Researcher: The target is a putative HNH homing endonuclease, or possibly one domain of it, with this sequence: MSEVETFVKIEGFEKYEVSNLGKVRNIKSGRILKPWIVPNGYLMHQLCENNKKKNLFLHRIIATAFIDNPEEKPQVNHIDENKLNNDLNNLEWCTVKENNIHGTRMKRIAEKHFKKVIQLDLNDNVLNEFESMVQAEQETGVSRRNISSCCNGKRKSAGRFKWRKK

The starting design is a 71-residue minibinder: MKFKNKEEVFDEMRKRYSNDEAKKLLAIAFKKYGIDTNDEDQSDEWQKKMDKAFLLVAKRFKKKLKKEEKQ

Here is the predicted structure of the unmutated complex.
């Protein structure tokens, strides 16, 4: 019914985690950090680790942690154009060119909305179906990055399984 | 009111200012330092400009507090 909140470490910042609901926390204390709303409307965090300080947009933190980007697209877009809506289903990796094509935007929404992950054995028998790569990782222990690479054809297998998007 | 460091200034600012008020101060600072908020590369130069902007915001907030304390 309710979405289960899952925290993952933020790349490059070992002391912080981000959740699929968009919360950033300090791992040691469990404290949830409060973002700044910057003038263009984006939410932003300032993270510090070992004298390293970075100003990071929240939507990029979330997308980097939870949305595979095999084509290395440079931008993260808010699908409903509400910069405060950092729900995972509202974020997508994109290019400027892709944002200029009406059909492309609606196609990306449909693909994300229906994107489930199928786990297969090496003989192509279906073993399980997951609602998300995060769920698949949690239940199997296989890295989301590797699962996504299988789904995108960059790997043949991950964790001794084959993986396909539904 | 005295502050030991910038973090204390920001903590006090968060207690007193709404997000909209903080956003207005940031807008002034972003304009002054030419910050491109659509720059998703977040380069080292962009990071330096952003740090300067937050320093200016802290300075302006402290100036406003001093004015309010004299009333």
């Amino acid at each position: 019914m309710s979405e289960v909140e899952t925290f993952v470490k933020i790349e490059g910042f070992e002391k912080y985690e981000v959740s699929n609901l968009g919360k950033v926390r300090n791992i040691k204390s469990g404290r949830i950090l409060k973002p700044w709303i910057v003038p263009n409307g984006y939410l932003m965090h300032q993270l510090c680790e070992n004298n390293k300080k970075k100003n990071l947009f929240l939507h990029r933190i979330i997308a980097t942690a939870f949305i595979d980007n095999p084509e290395e697209k440079p931008q993260v877009n808010h699908i409903d154009e509400n910069k405060l809506n950092n729900d995972l289903n509202n974020l997508e990796w994109c290019t400027v060119k892709e944002n200029n094509i009406h059909g492309t935007r609606m196609k990306r929404i449909a693909e994300k909305h229906f994107k489930k992950v199928i786990q297969l054995d090496l003989n192509d028998n279906v073993l399980n179906e997951f609602e998300s790569m995060v769920q698949a990782e949690q239940e199997t222990g296989v890295s989301r990055r590797n699962i996504s690479s299988c789904c995108n054809g960059k790997r043949k297998s991950a964790g001794r399984f084959k993986w396909r998007k539904k | 009111m005295k502050f030991k460091n910038k973090e204390e200034v920001f903590d006090e600012m968060r207690k007193r200012y709404s997000n909209d008020e903080a956003k207005k101060l940031l807008a002034i600072a972003f304009k002054k330092y030419g910050i491109d908020t659509n720059d998703e590369d977040q380069s080292d130069e962009w990071q330096k400009k952003m740090d300067k902007a937050f320093l200016l915001v802290a300075k302006r907030f402290k100036k406003k507090l001093k004015k309010e304390e004299k009333q």

Where do they meet?

Modeller: Mostly along the target's strands and neighbouring loops. There the target presents nonpolar Trp36, Ile37, Val38, Pro39, Met44 and Phe57, polar Asn40 and Asn55, and basic Lys53, Lys54 and Arg60. The binder covers them with three helices and the loop between the second and third. Every structure and every effect on binding here is computed, not measured.

Researcher: The first step is p.Thr37Leu, in that binder loop. What happens?

Modeller: Predicted affinity is higher. Threonine hydrogen-bonds to the target's Asn40, whereas leucine lies against Val38, Pro39, Asn40 and Phe57. Covering this largely nonpolar patch probably repays the loss of the hydroxyl. This becomes the working design, the baseline for further edits.

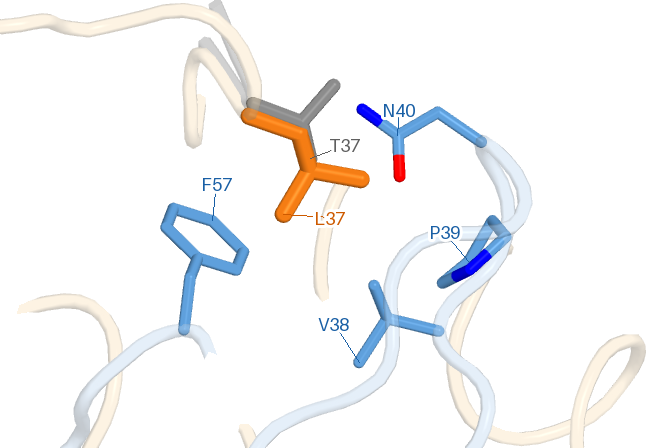
The p.Thr37Leu edit beside target Val38, Pro39, Asn40 and Phe57, with the old side chain gray, the new one orange and target residues blue. The close-ups each come from a single predicted structure, whose polar contacts are dashed; only those that persist from model to model count as bonds in the text.

Researcher: What about p.Phe30Trp, in helix 2?

Modeller: Predicted affinity is much lower, so phenylalanine stays. It rests on the target's Val38 and Pro39. The larger indole may not fit there, though the variant has no reliable pose to confirm that.

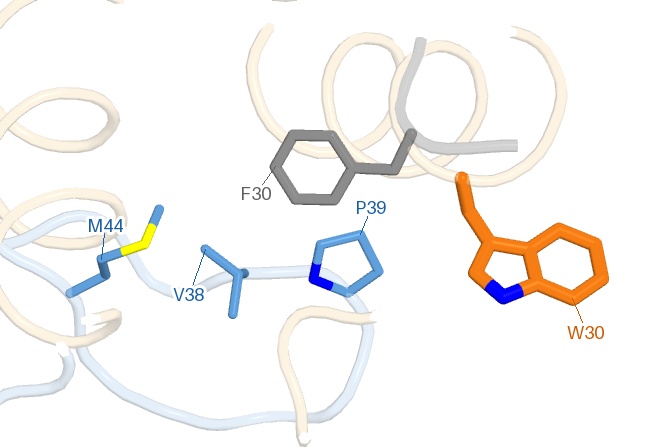
The p.Phe30Trp variant laid onto the earlier pose, with target Val38, Pro39 and Met44.

Researcher: And p.Arg14His in helix 1, with p.Phe54Met in helix 3?

Modeller: The pair gives higher predicted affinity, and both join the working design. Like arginine, histidine touches the target's Lys34 and Trp36 and hydrogen-bonds to the Lys34 backbone, but it brings less positive charge to a basic surface. Flexible methionine keeps phenylalanine's contacts with target Trp36 and Met44, losing Gln46. Elsewhere, binder Asn38 gains a hydrogen bond to target Asn40. Neither edit can be credited separately.

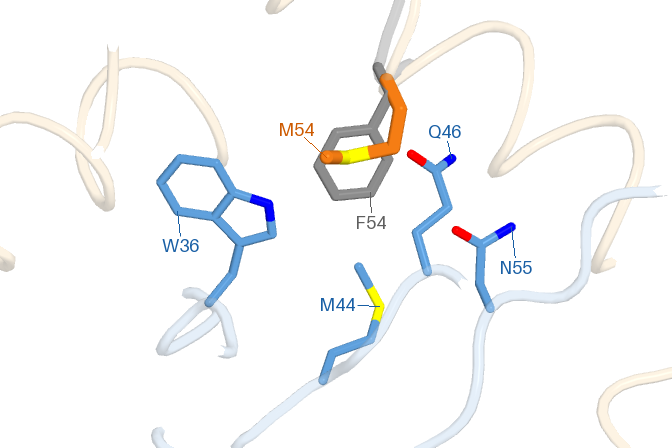
The p.Phe54Met edit with target Trp36, Met44, Gln46 and Asn55.

Researcher: How do p.Lys23Met and p.Lys24Glu fare in helix 2?

Modeller: They lower predicted affinity and are dropped. Methionine extends lysine's contact with target Ile37 to Val38 and Pro39, while position 24 has no lasting contact either way. However, binder Leu26 leaves target Pro39 and binder Met54 leaves Trp36, so the local gain may cost packing elsewhere.

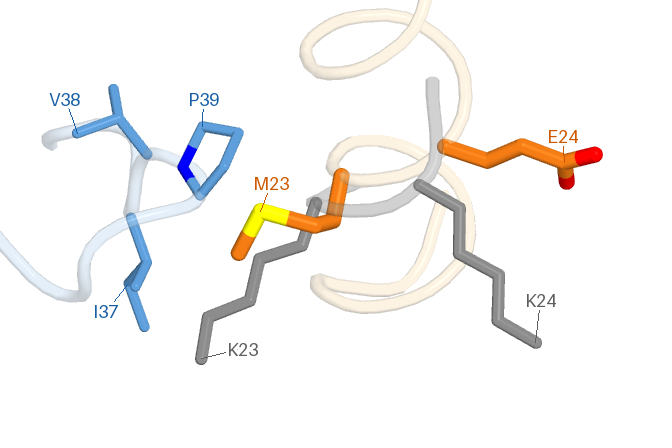
The p.Lys23Met and p.Lys24Glu edits with target Ile37, Val38 and Pro39.

Researcher: Suppose p.Lys23Met comes with p.Leu25Tyr.

Modeller: Then predicted affinity is much lower, and neither is kept. Methionine again reaches the target's Ile37, Val38 and Pro39, and neither residue at 25 steadily touches the target. The contacts don't explain the drop. Both pairs share Met23, which makes it suspect without isolating it.

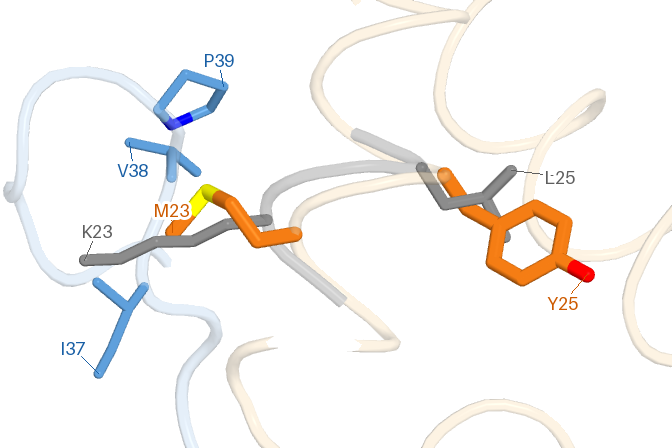
The p.Lys23Met and p.Leu25Tyr edits with target Ile37, Val38 and Pro39.

Researcher: What does p.Phe10His do in helix 1?

Modeller: It lowers predicted affinity, so Phe10 remains. Both rings lie against the target's Trp36, and binder Asp51 even gains contact with target Lys53. Histidine is smaller and more polar, so it is probably a poorer partner for the tryptophan's broad nonpolar face.

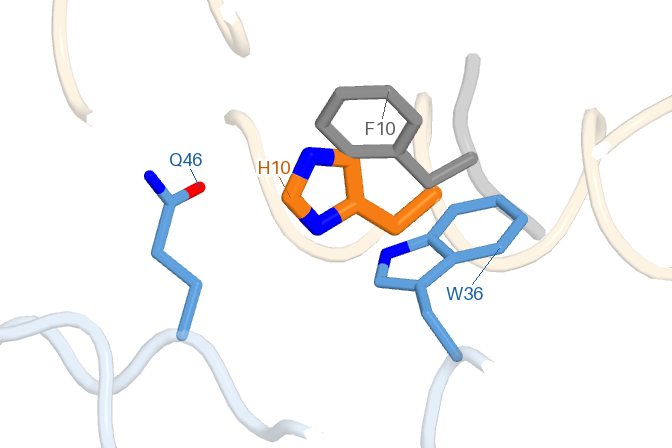
The p.Phe10His edit with target Trp36 and Gln46.

Researcher: Next come p.Lys6Glu in helix 1 and p.Asp51Glu in helix 3.

Modeller: Predicted affinity is higher, and the working design takes both. Binder Lys6 puts a positive charge beside the target's Lys53, and glutamate replaces that repulsion with a salt bridge. Glu51, meanwhile, only grazes target Asn55, to which aspartate hydrogen-bonds. In the binder's loop, Glu40 and Gln42 gain hydrogen bonds involving backbone atoms, with target Arg60 and Phe57 respectively. The charge reversal is a plausible cause, but it isn't tested alone.

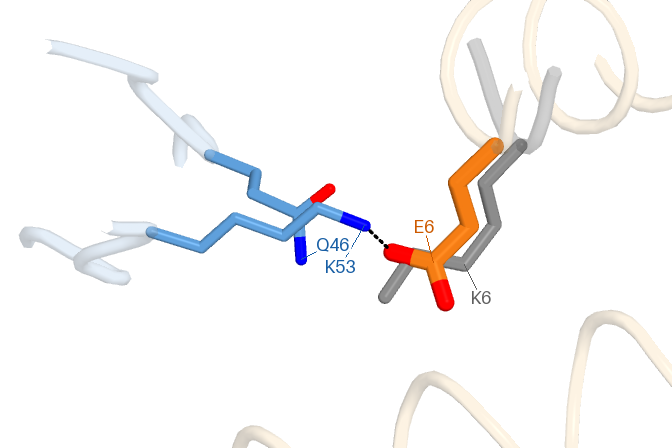
The p.Lys6Glu edit with target Gln46 and Lys53.

Researcher: What of p.Leu37Met in the loop, with p.Gln47Arg in helix 3?

Modeller: Much lower predicted affinity rules that pair out, and no trustworthy pose emerges. Binder Leu37 covers the target's patch around Val38 and Phe57, while binder Gln47 touches target Lys54 and hydrogen-bonds to the Asn55 backbone. This step can't tell which replacement matters.

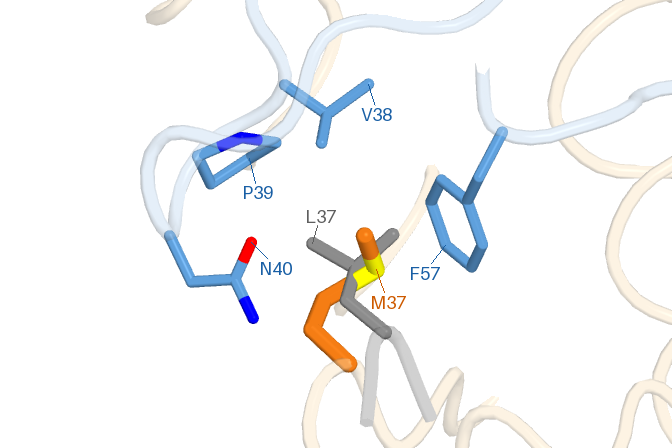
The p.Leu37Met edit with target Val38, Pro39, Asn40 and Phe57.

Researcher: And p.Phe30Asn in helix 2, with p.Glu40Tyr in the loop?

Modeller: Predicted affinity comes out much lower, so both are discarded. Asparagine scarcely reaches target Pro39, giving up phenylalanine's packing on it and Val38. Binder Glu40 forms a salt bridge with target Arg60 and hydrogen bonds to Tyr42, His59 and the Val76 backbone. Tyrosine keeps only the Tyr42 bond, with some packing there and on Gln75. Either loss could be costly.

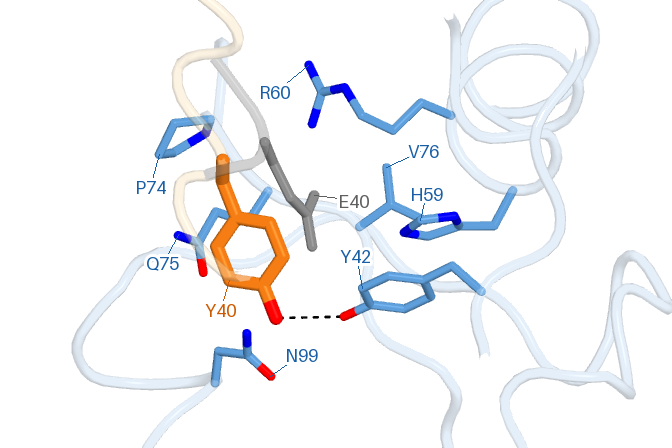
The p.Glu40Tyr edit with target Tyr42, His59, Arg60, Gln75 and Val76.

Researcher: What does p.Gln47Arg do alone?

Modeller: By itself it makes predicted affinity much lower, again without a dependable pose, so Gln47 stays. Arginine would put a long, positive side chain near the target's Lys54, where neutral glutamine bonds to the Asn55 backbone. Repulsion or crowding may be responsible. This edit could account for the earlier drop with p.Leu37Met, leaving methionine's effect unknown.

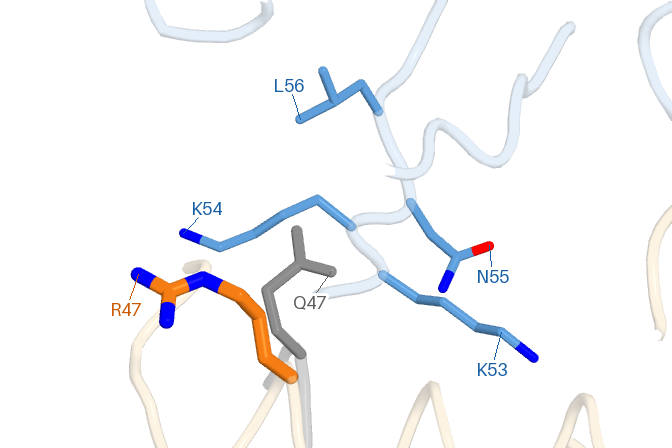
The p.Gln47Arg variant laid onto the earlier pose, with target Lys53, Lys54, Asn55 and Leu56.

Researcher: How about p.Leu26Trp in helix 2, with p.Glu40Val?

Modeller: The result is much lower predicted affinity, and the working design is unchanged. The pose is too uncertain to read. Binder Leu26 fits against target Trp36 and Pro39, where tryptophan may be too bulky, and valine cannot reproduce glutamate's salt bridge to target Arg60 or its side-chain hydrogen bonds.

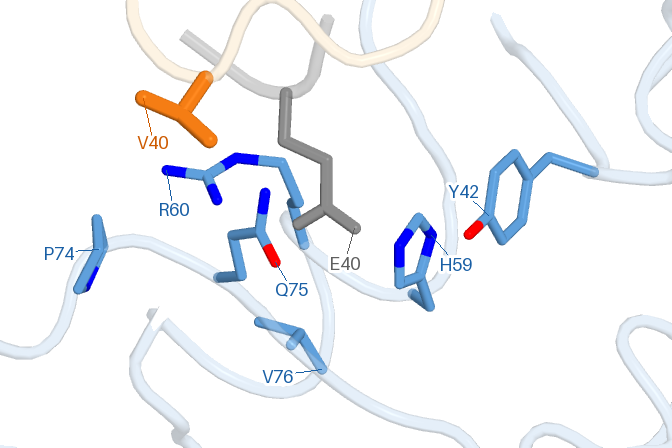
The p.Glu40Val edit with target Tyr42, His59, Arg60, Gln75 and Val76.

Researcher: Take p.Gln42Ile in the loop and p.Trp46Tyr in helix 3.

Modeller: With those, predicted affinity is lower, and neither carries forward. Binder Gln42 hydrogen-bonds to the target backbone at Asn55 and Phe57, while isoleucine, which has no amide, merely brushes Arg60. Binder Trp46 lies on target Asn55 and Phe57, but the smaller tyrosine hardly reaches Phe57. Binder Asn38 and Glu40 also lose hydrogen bonds, suggesting a looser loop.

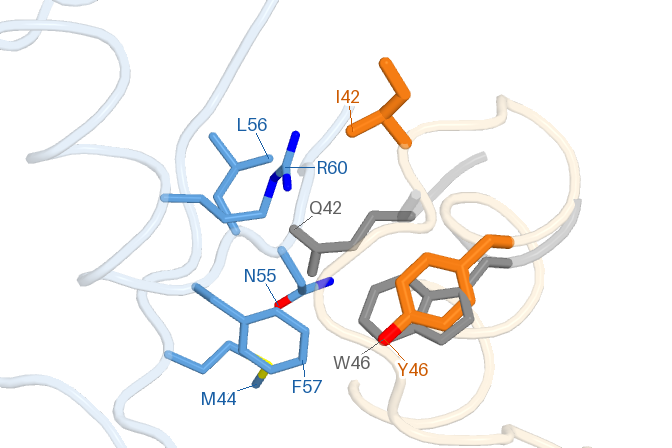
The p.Gln42Ile and p.Trp46Tyr edits with target Asn55, Leu56, Phe57 and Arg60.

Researcher: What follows from p.Asp11Trp in helix 1 and p.Ala27Tyr in helix 2?

Modeller: Lower predicted affinity, so both are set aside. Tryptophan trades aspartate's salt bridge with target Arg31 for packing. Binder Glu7 loses its bridge to that arginine too, although Glu8 gains one. Tyrosine touches only target Pro39, as alanine does, so its bulk seems to buy little.

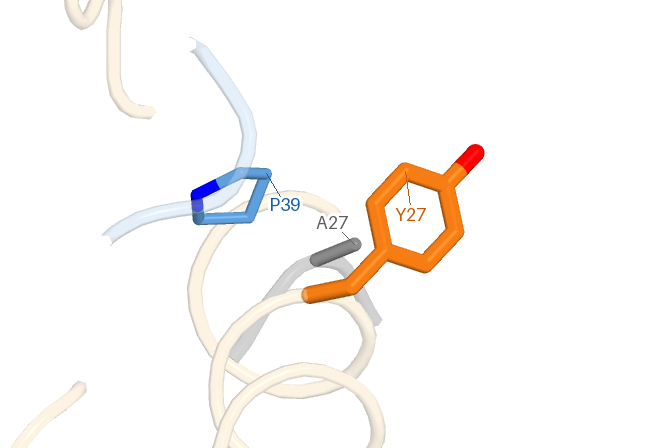
The p.Ala27Tyr edit with target Pro39.

Researcher: And p.Glu6Ile with p.His14Trp, both in helix 1?

Modeller: Predicted affinity is much lower, and the working design stands. Isoleucine cannot form a salt bridge with target Lys53, and tryptophan may crowd the space histidine occupies by target Lys34 and Trp36. With no credible pose, both explanations are tentative.

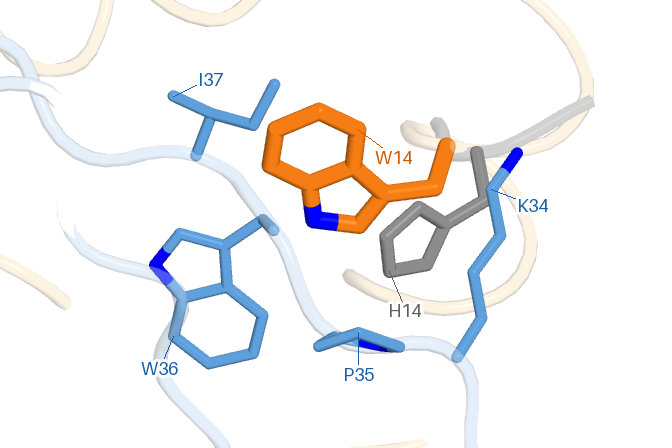
The p.His14Trp edit with target Lys34, Pro35, Trp36 and Ile37.

Researcher: What if p.Glu6Ala is paired with p.Glu51Arg?

Modeller: That leaves predicted affinity much lower, so both glutamates remain. No convincing pose is found. Alanine removes the charge that pairs with target Lys53, and arginine replaces a residue that only skims target Asn55 with a positive charge near the same lysine. Together they probably spoil the charge match.

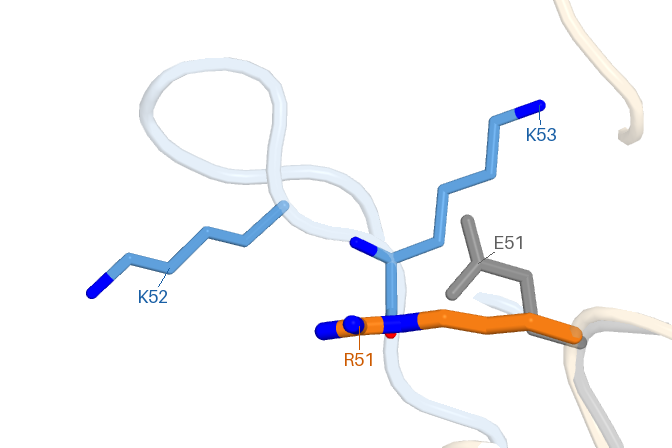
The p.Glu51Arg variant laid onto the earlier pose, with target Lys52 and Lys53.

Researcher: What about p.Leu26Gln with p.Glu51Asp?

Modeller: Predicted affinity is lower, and these are not adopted. Aspartate recovers its hydrogen bond to target Asn55. Glutamine bonds to the target's Ile37 backbone and still touches Pro39, but loses leucine's contact with Trp36. Binder Met13 also leaves Trp36, and binder Asp11 and His14 lose their bonds to target Arg31 and Lys34. The new hydrogen bonds apparently don't compensate.

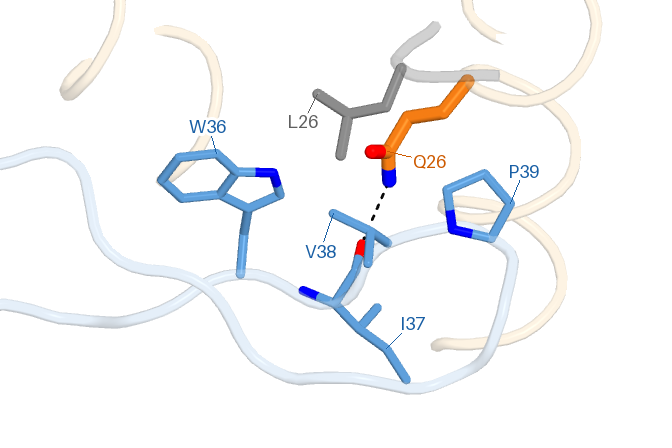
The p.Leu26Gln edit with target Trp36, Ile37, Val38 and Pro39.

Researcher: And p.Leu37Phe with p.Met54Lys?

Modeller: These make predicted affinity much lower and aren't kept. Phenylalanine touches the same target residues as leucine but loses the backbone hydrogen bond to Asn40. Lysine still contacts target Trp36 and adds a bond to Asn55, yet places a charge against a nonpolar ring. The salt bridge from binder Glu6 to target Lys53 also disappears. Either edit might be responsible.

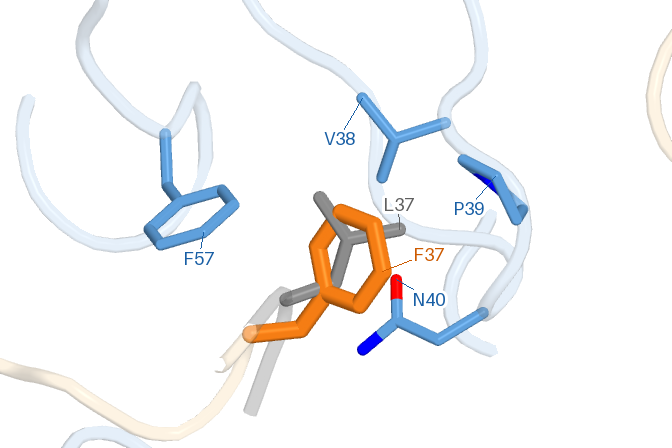
The p.Leu37Phe edit with target Val38, Pro39, Asn40 and Phe57.

Researcher: Which design is best overall?

Modeller: The one carrying p.Lys6Glu, p.Arg14His, p.Thr37Leu, p.Asp51Glu and p.Phe54Met. Its predicted affinity is much higher than the starting design's, and its interface is modelled with confidence. Its sequence is: MKFKNEEEVFDEMHKRYSNDEAKKLLAIAFKKYGIDLNDEDQSDEWQKKMEKAMLLVAKRFKKKLKKEEKQ

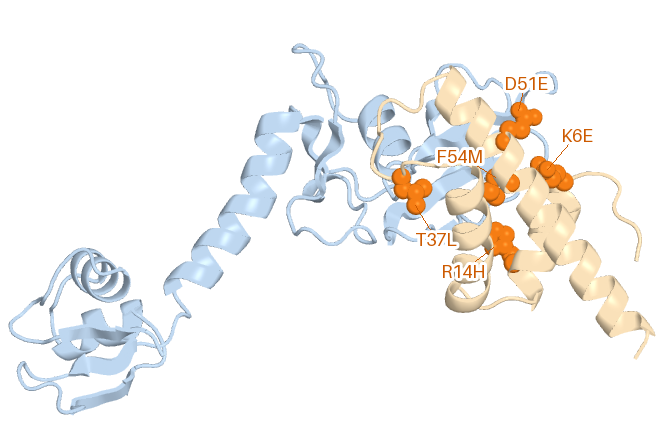
The whole final complex, target pale blue and binder pale orange, with side chains that differ from the start as orange spheres.

Researcher: So what does this target want from a binder?

Modeller: The predictions favor well-fitted nonpolar side chains over its nonpolar patches: binder Phe10, Leu26 and Met54 on target Trp36, binder Phe30 and Leu37 on target Val38 and Pro39, and binder Trp46 on target Phe57.

Around that core they favor acids facing the target's bases, with binder Glu6 at Lys53, Glu7 and Asp11 at Arg31, and Glu40 at Arg60. Binder His14, Gln42 and Gln47 supply hydrogen bonds to the target's backbone.

The clearest things to avoid, from single edits, are histidine at binder position 10, tryptophan at 30 and arginine at 47. Paired edits argue, less directly, against removing those acids, making the core polar, or adding bulk where a smaller residue already fits.